# Nanobody variants against a Yersinia OmpR/PhoB-type domain-containing protein

The target was an OmpR/PhoB-type domain-containing protein from Yersinia.

Target sequence: MILTKNSEVFVYLISDDIYVHISHGVMIRTYTTRRFKNYTIDTVILGTGTLMRLLTYLLEHANKDVIYYPDIMSSVWDNNGLVSSYKRLSQVIIELKSKLVEIGLPANFIQIIRGQGYRIEEKMIKPLSFRKEKCELREVCVDPTPSSYFN

Starting nanobody (VHH), numbered sequentially along the chain: QVQLVESGGGLVQAGDSLRLSCAASGRIDITDIMGWFRQALGKEREFVAVIFWVNGIPYYTDSVKGRFTISRDNAKNTVYLQMNSLKPEDTAVYYCARTSVLGVYDPSSPGDYAYWGQGTQVTVSS

Computed backbone of the complex, before any changes:
Amino acid sequence: MILTKNSEVFVYLISDDIYVHISHGVMIRTYTTRRFKNYTIDTVILGTGTLMRLLTYLLEHANKDVIYYPDIMSSVWDNNGLVSSYKRLSQVIIELKSKLVEIGLPANFIQIIRGQGYRIEEKMIKPLSFRKEKCELREVCVDPTPSSYFN
Amino acid sequence: QVQLVESGGGLVQAGDSLRLSCAASGRIDITDIMGWFRQALGKEREFVAVIFWVNGIPYYTDSVKGRFTISRDNAKNTVYLQMNSLKPEDTAVYYCARTSVLGVYDPSSPGDYAYWGQGTQVTVSS
Repeated sequence: MILTKNSEVFVYLISDDIYVHISHGVMIRTYTTRRFKNYTIDTVILGTGTLMRLLTYLLEHANKDVIYYPDIMSSVWDNNGLVSSYKRLSQVIIELKSKLVEIGLPANFIQIIRGQGYRIEEKMIKPLSFRKEKCELREVCVDPTPSSYFN
Repeated sequence: QVQLVESGGGLVQAGDSLRLSCAASGRIDITDIMGWFRQALGKEREFVAVIFWVNGIPYYTDSVKGRFTISRDNAKNTVYLQMNSLKPEDTAVYYCARTSVLGVYDPSSPGDYAYWGQGTQVTVSS
């Protein structure tokens, strides 16, 4: 009996108080005040297009020392039927950094690794995902594993 | 003490609507996630819907998208599940559940929820 994760991330939690709601196209930060038990909520709209895809690609690969330009352009543009270029990547990164600063992340959350790509602080990021258990040792009469099953 | 009390279940015909309520005792934390699960006879408890308390943003299992709506009333510490276009396969005991986003990894997993109501029966006849 083997239980394996087959999941997609639907929310990233950054620094325990910033929620990236991927399918809703928004980032939401919550604040608490210790003395008054009040909550303040900031919302920044990213949409569900290229800007969000870029953010989620970077968050997904935050465990890497460098997230390389070609890999980003392939995943965010080319594999989505869009034309990529370094200039387009650079323009969207500038917009993304502005949105991240707006929700309260530091200016160096996305770090430039000159000539190569970007780097993200992995320890700040917690993915929330839906997991489906599958018994991969079941008899052959069971339906095949979904295409997203693997490491 | 945290208690969750469901209400609104019943016997209805296919195509009908029902609205479930879940009242929580005590104050709900801004980091709380509240959800609905269901368990049909002879089946495991399965995820239906979840809502993030802080912002009211919902997520649904695929089989109920477009038919069910989860919502919350912050003033009443209450979560609702509006179930429209009910089908016989929606027949189940429906459970309200509560956990913290800080301690959850999979909001669709029953094992990640700390608090449960006793359930309310929904029966949809053909």

All structures and effects on binding were computed from models of the interface, not measured.

## 1. I30->P

With I30->P, the binder was predicted to bind the target more tightly. In CDR1, I30 had rested against target strand residues T30, T32 and Y39. Proline kept T32 and Y39, and binder V54 also reached Y39. The rigid ring may have steadied the loop. This variant became the working design.

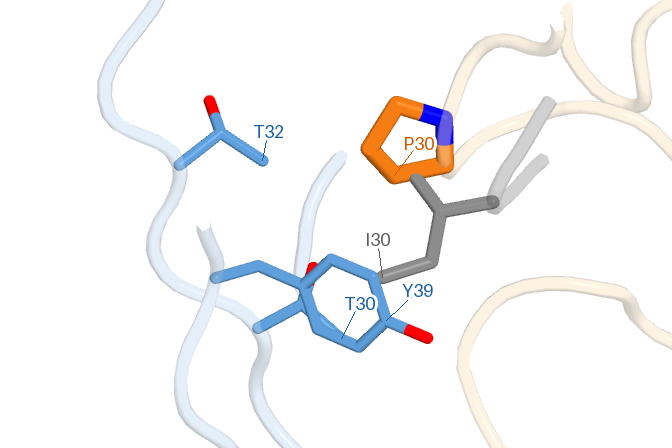
I30->P near target T30, T32 and Y39, with the old side chain gray, the new one orange and target residues blue. Dashes in these pictures mark polar contacts in a single prediction; the text counts only contacts that most of the models share.

## 2. D106->V

The D106->V mutation sharply reduced predicted affinity. In CDR3, D106 had contacted target F130 and R131 and hydrogen-bonded to the R131 backbone. Valine's side chain cannot make that bond, which may have mattered in this sequence, but the variant could not be placed reliably on the target, so the cause stayed uncertain. The mutation was dropped.

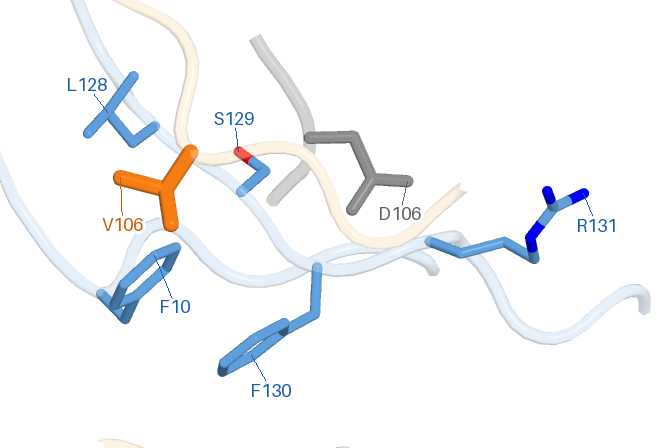
D106->V laid onto the earlier design's pose, with target F10, L128, S129, F130 and R131.

## 3. N55->G/P107->I

N55->G/P107->I was computed to be strongly favorable. In CDR2, glycine gave up a hydrogen bond to target H21 and only grazed target I28 and I41, while binder V54 lost target Y39. In CDR3, isoleucine kept proline's contact with target F10, added F130 and formed a backbone-to-backbone hydrogen bond with target S129.

Unlike proline, isoleucine has a backbone NH to donate, so better pairing with the target strand was a plausible cause, although neither mutation was tested alone. Both entered the working design.

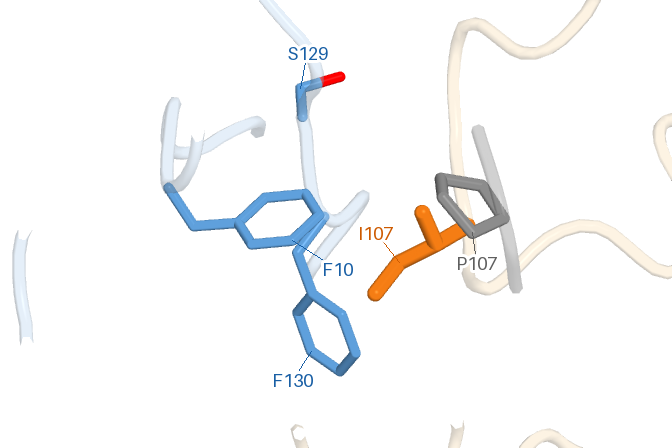
P107->I with target F10, S129 and F130.

## 4. I107->L

Against the working design, I107->L was predicted to leave binding about the same. Leucine kept the backbone bond with target S129 but touched L128 instead of F10 and F130, and binder F52 also lost target F10. This suggested that the backbone pairing mattered more than the exact hydrophobic shape. I107 was retained.

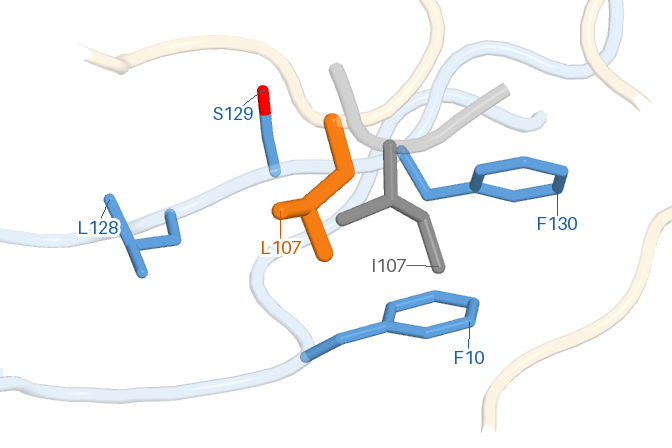
I107->L with target F10, L128, S129 and F130.

## 5. F52->Y

Modeling suggested that, upon F52->Y, the binder lost much of its affinity. F52 in CDR2 had sat among target strand residues F10, V11, Y19, H21 and L128, and tyrosine lost F10 and L128. The added hydroxyl probably fitted poorly in this largely nonpolar patch and displaced the ring. F52 stayed.

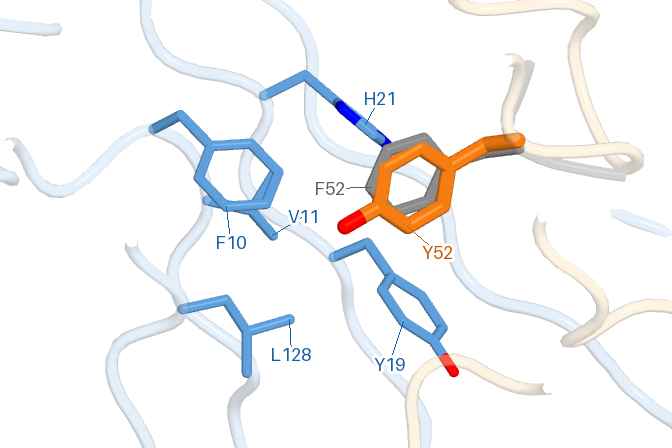
F52->Y with target F10, V11, Y19, H21 and L128.

## 6. R27->E

The sequence containing R27->E was expected to bind about as tightly as the working design. R27 in CDR1 had lain against target F36 and K37, close to the lysine's like charge. Glutamate removed that repulsion but touched only K37. The effects may have canceled, or both may have been small. The mutation was not kept.

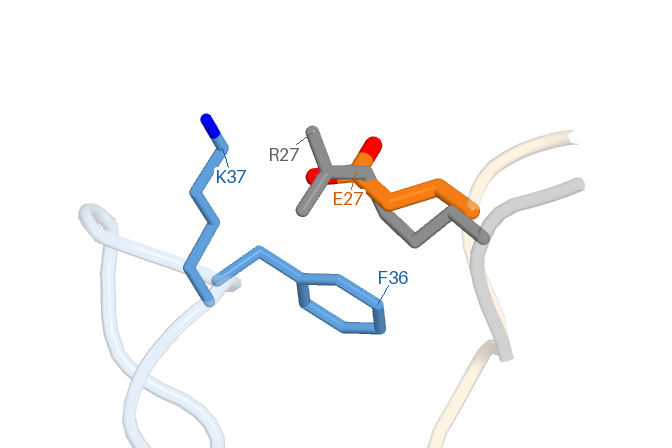
R27->E with target F36 and K37.

## 7. F52->G/Y59->H

With F52->G/Y59->H, the modeled binder bound far less tightly. Both CDR2 rings had met target F10, V11 and H21, with Y59 also touching target H24 and hydrogen-bonding to H21. No dependable arrangement emerged for the variant. Removing one ring and shrinking the other probably hollowed out the interface, though their shares could not be separated. Neither mutation was adopted.

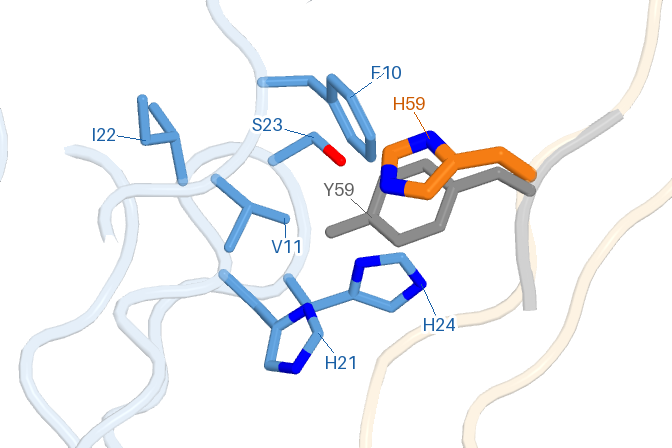
Y59->H, with the variant laid onto the earlier design's pose beside target F10, V11, H21, I22, S23 and H24.

## 8. Y59->V

The Y59->V mutation greatly reduced computed affinity. Valine retained only target F10, losing V11, H21 and H24 along with the hydrogen bond to H21. A short hydrophobic side chain apparently could not span the target's strands and neighboring helix as tyrosine had. The working design kept Y59.

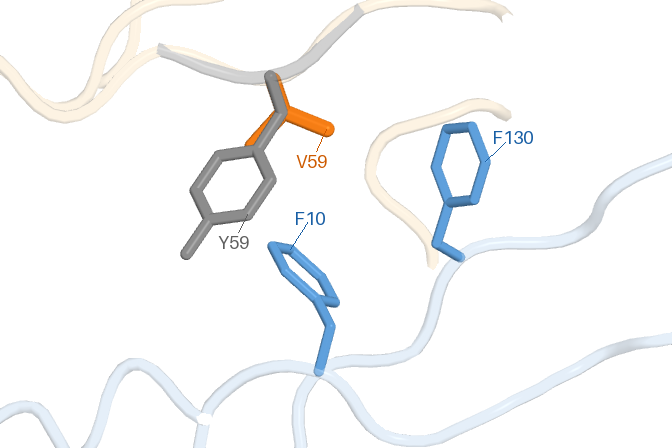
Y59->V, with the old binder laid onto the new pose beside target F10 and F130.

## 9. Y59->N

Y59->N was predicted to be unfavorable. Asparagine likewise touched only target F10, and its amide did not replace the hydrogen bond to H21. Polarity without tyrosine's reach and ring surface seemed insufficient. The contacts did not explain why the penalty was milder than with valine. This variant was also set aside.

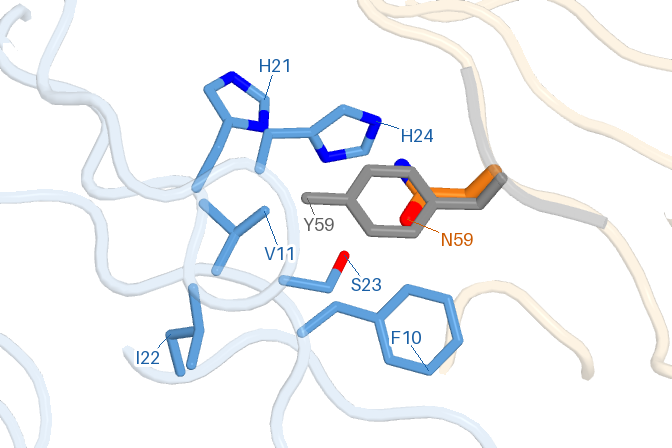
Y59->N with target F10, V11, H21, I22, S23 and H24.

## 10. I57->S/Y105->G

Against the working design, I57->S/Y105->G was predicted to give a far poorer binder. In CDR2, serine kept target H24 but lost H21 and I28. In CDR3, glycine preserved the backbone bonds to target S129 but lost K126.

Elsewhere, binder F52 lost target V11, and binder V101 and L102 lost their backbone hydrogen bonds to target K126. Reduced hydrophobic cover, a more flexible CDR3 or both could have been responsible. The pair was discarded.

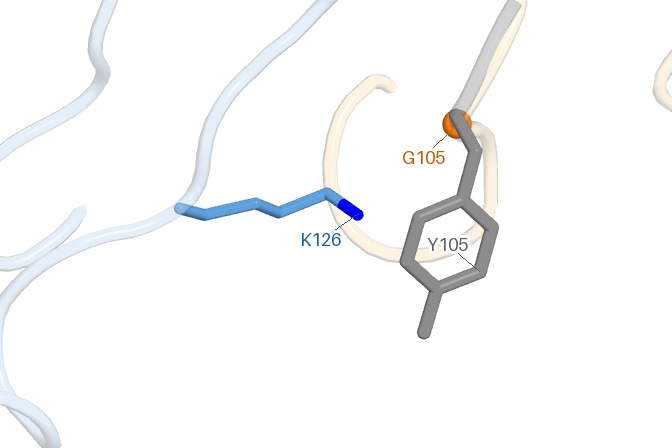
Y105->G, with the old binder laid onto the new pose beside target K126.

## 11. F52->L/Y59->F

Modeling suggested that, upon F52->L/Y59->F, the binder suffered a large loss of affinity. The complex was too uncertain for new contacts to be read. Leucine lacked the flat ring that had fitted among target F10, V11 and Y19, and phenylalanine lacked the hydroxyl for hydrogen bonding to target H21. Either loss could have contributed, and neither mutation was carried forward.

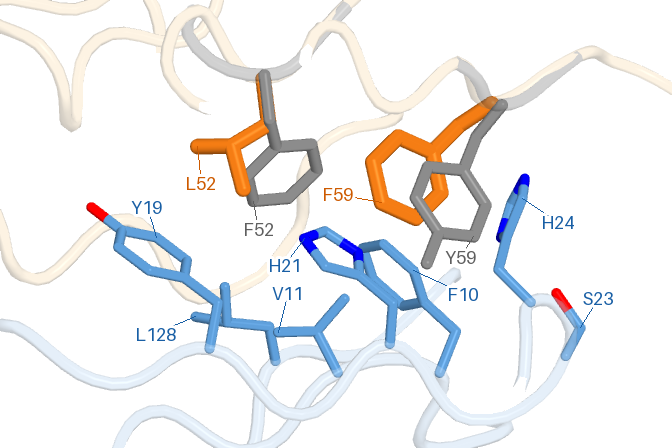
F52->L/Y59->F laid onto the earlier design's pose, with target F10, V11, Y19, H21, S23, H24 and L128.

## 12. D106->S

The sequence containing D106->S bound with roughly unchanged tightness in the prediction. In the working design, D106 now only brushed target S129, F130 and R131, and serine did the same. The negative charge therefore seemed to contribute little in this setting. D106 was left in place.

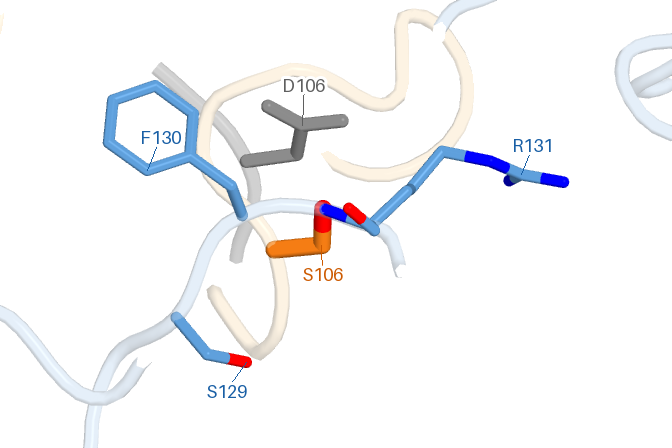
D106->S with target S129, F130 and R131.

## 13. L102->R

With L102->R, the binder was expected to bind about as tightly as before. This CDR3 position lost its contact with target loop residue D16 but kept its backbone hydrogen bond to target K126. No salt bridge to D16 appeared despite the opposite charges, and the backbone seemed to be the main contributor. L102 was retained.

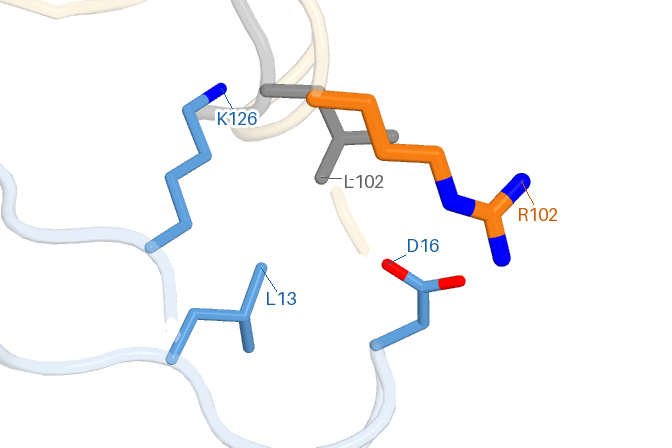
L102->R with target L13, D16 and K126.

## 14. Y105->N

The Y105->N mutation was essentially neutral for predicted affinity. Asparagine lost the ring's contact with target K126, while the backbone bonds to target S129 persisted. The aromatic side chain thus appeared dispensable. The working design did not change.

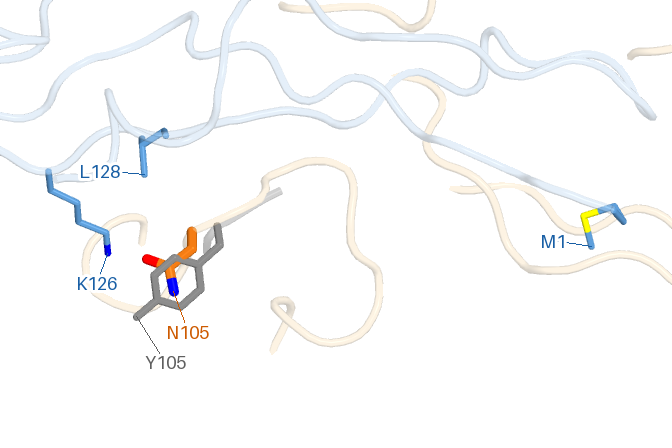
Y105->N with target M1, K126 and L128.

## 15. P30->M/V54->L

P30->M/V54->L had no clear effect on computed binding. Methionine touched target Y39, as proline had. In CDR2, leucine kept valine's contacts with target T30 and I41 and added Y19, I28 and R29. The wider footprint brought no net benefit, although opposing effects of the two mutations could not be excluded. Neither was kept.

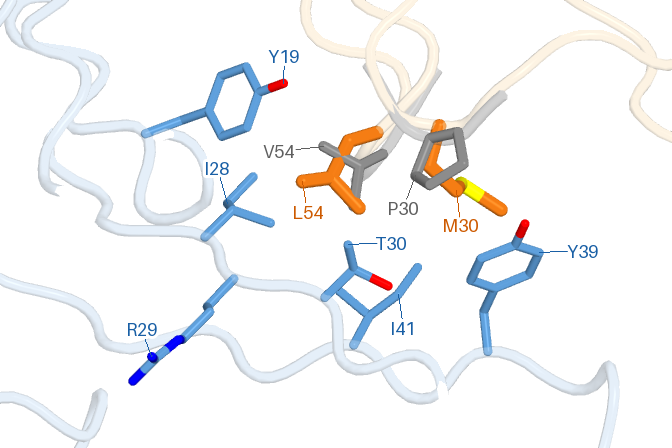
P30->M/V54->L with target Y19, I28, R29, T30, Y39 and I41.

## 16. D106->V

Against the working design, D106->V was predicted to give a better binder. Where aspartate had only skimmed the surface, valine settled against target loop residues R131 and K132. Binder S108 exchanged a hydrogen bond to the target R131 backbone for bonds to the F130 backbone.

The same mutation had been strongly unfavorable in variant 2, before N55->G/P107->I. Possibly the pairing of binder I107 with target S129 now secured the loop, freeing position 106 for nonpolar contact. V106 joined the working design.

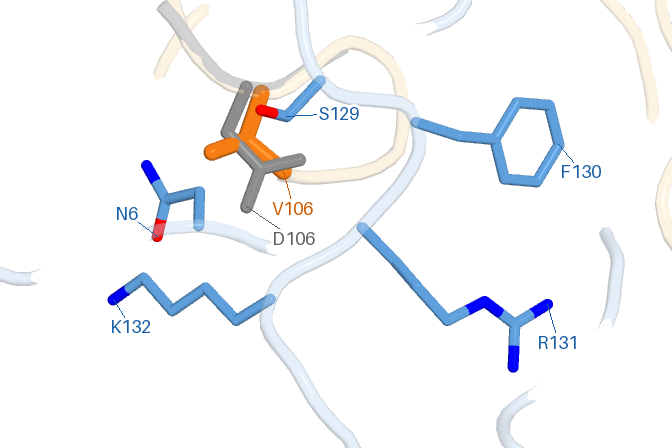
D106->V with target N6, S129, F130, R131 and K132.

## 17. Y105->L

Modeling suggested that, upon Y105->L, the binder retained about the same affinity. Tyrosine and leucine both engaged the target only through a backbone-to-backbone hydrogen bond with S129. As with asparagine, the side chain seemed to matter little. Y105 stayed.

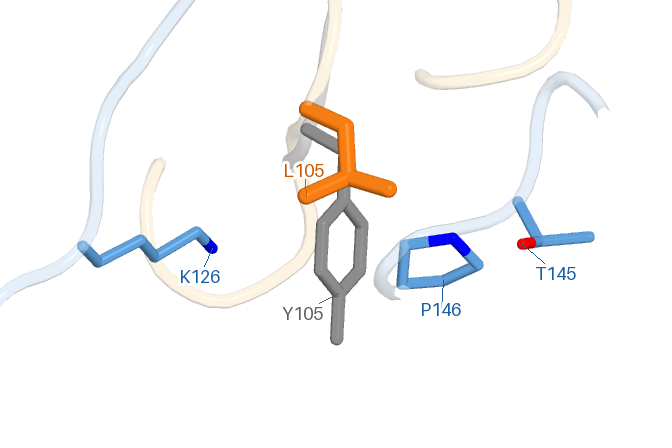
Y105->L with target K126, T145 and P146.

## Final design

The best design was variant 16, carrying I30->P/N55->G/D106->V/P107->I. It was predicted to bind far better than the starting nanobody, and its interface was modeled with confidence.

Final sequence: QVQLVESGGGLVQAGDSLRLSCAASGRIDPTDIMGWFRQALGKEREFVAVIFWVGGIPYYTDSVKGRFTISRDNAKNTVYLQMNSLKPEDTAVYYCARTSVLGVYVISSPGDYAYWGQGTQVTVSS

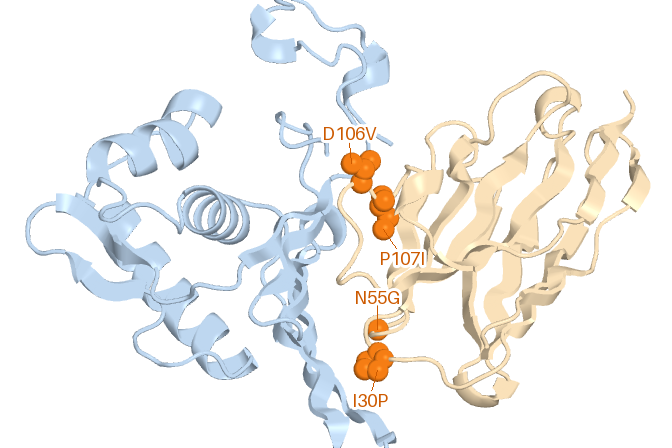
The whole final complex, with the target pale blue, the binder pale orange and the side chains that differ from the start as orange spheres.

## What the target wanted from a binder

The predictions favored aromatic CDR2 side chains over the target's strands. Binder position 52 did best as phenylalanine, against target F10, V11, Y19, H21 and L128. Position 59 did best as tyrosine, whose ring covered part of the same patch and which hydrogen-bonded to target H21 and H24 in the final model. Binder I57 added nonpolar cover nearby, though it was never varied alone.

In CDR3, the models favored backbone hydrogen bonds to target K126, S129 and F130. Binder position 107 suited a hydrophobic residue with a free backbone NH, either isoleucine or leucine. Valine at 106 helped only once G55 and I107 were present, so a rejected mutation could be worth retesting after its neighbors changed. In CDR1, proline at 30 was preferred to isoleucine. Binder positions 27, 102 and 105 tolerated the single mutations tried.

The predictions argued against adding a hydroxyl at binder position 52, shortening 59, replacing both rings together, or trimming 57 and 105 to serine and glycine at once.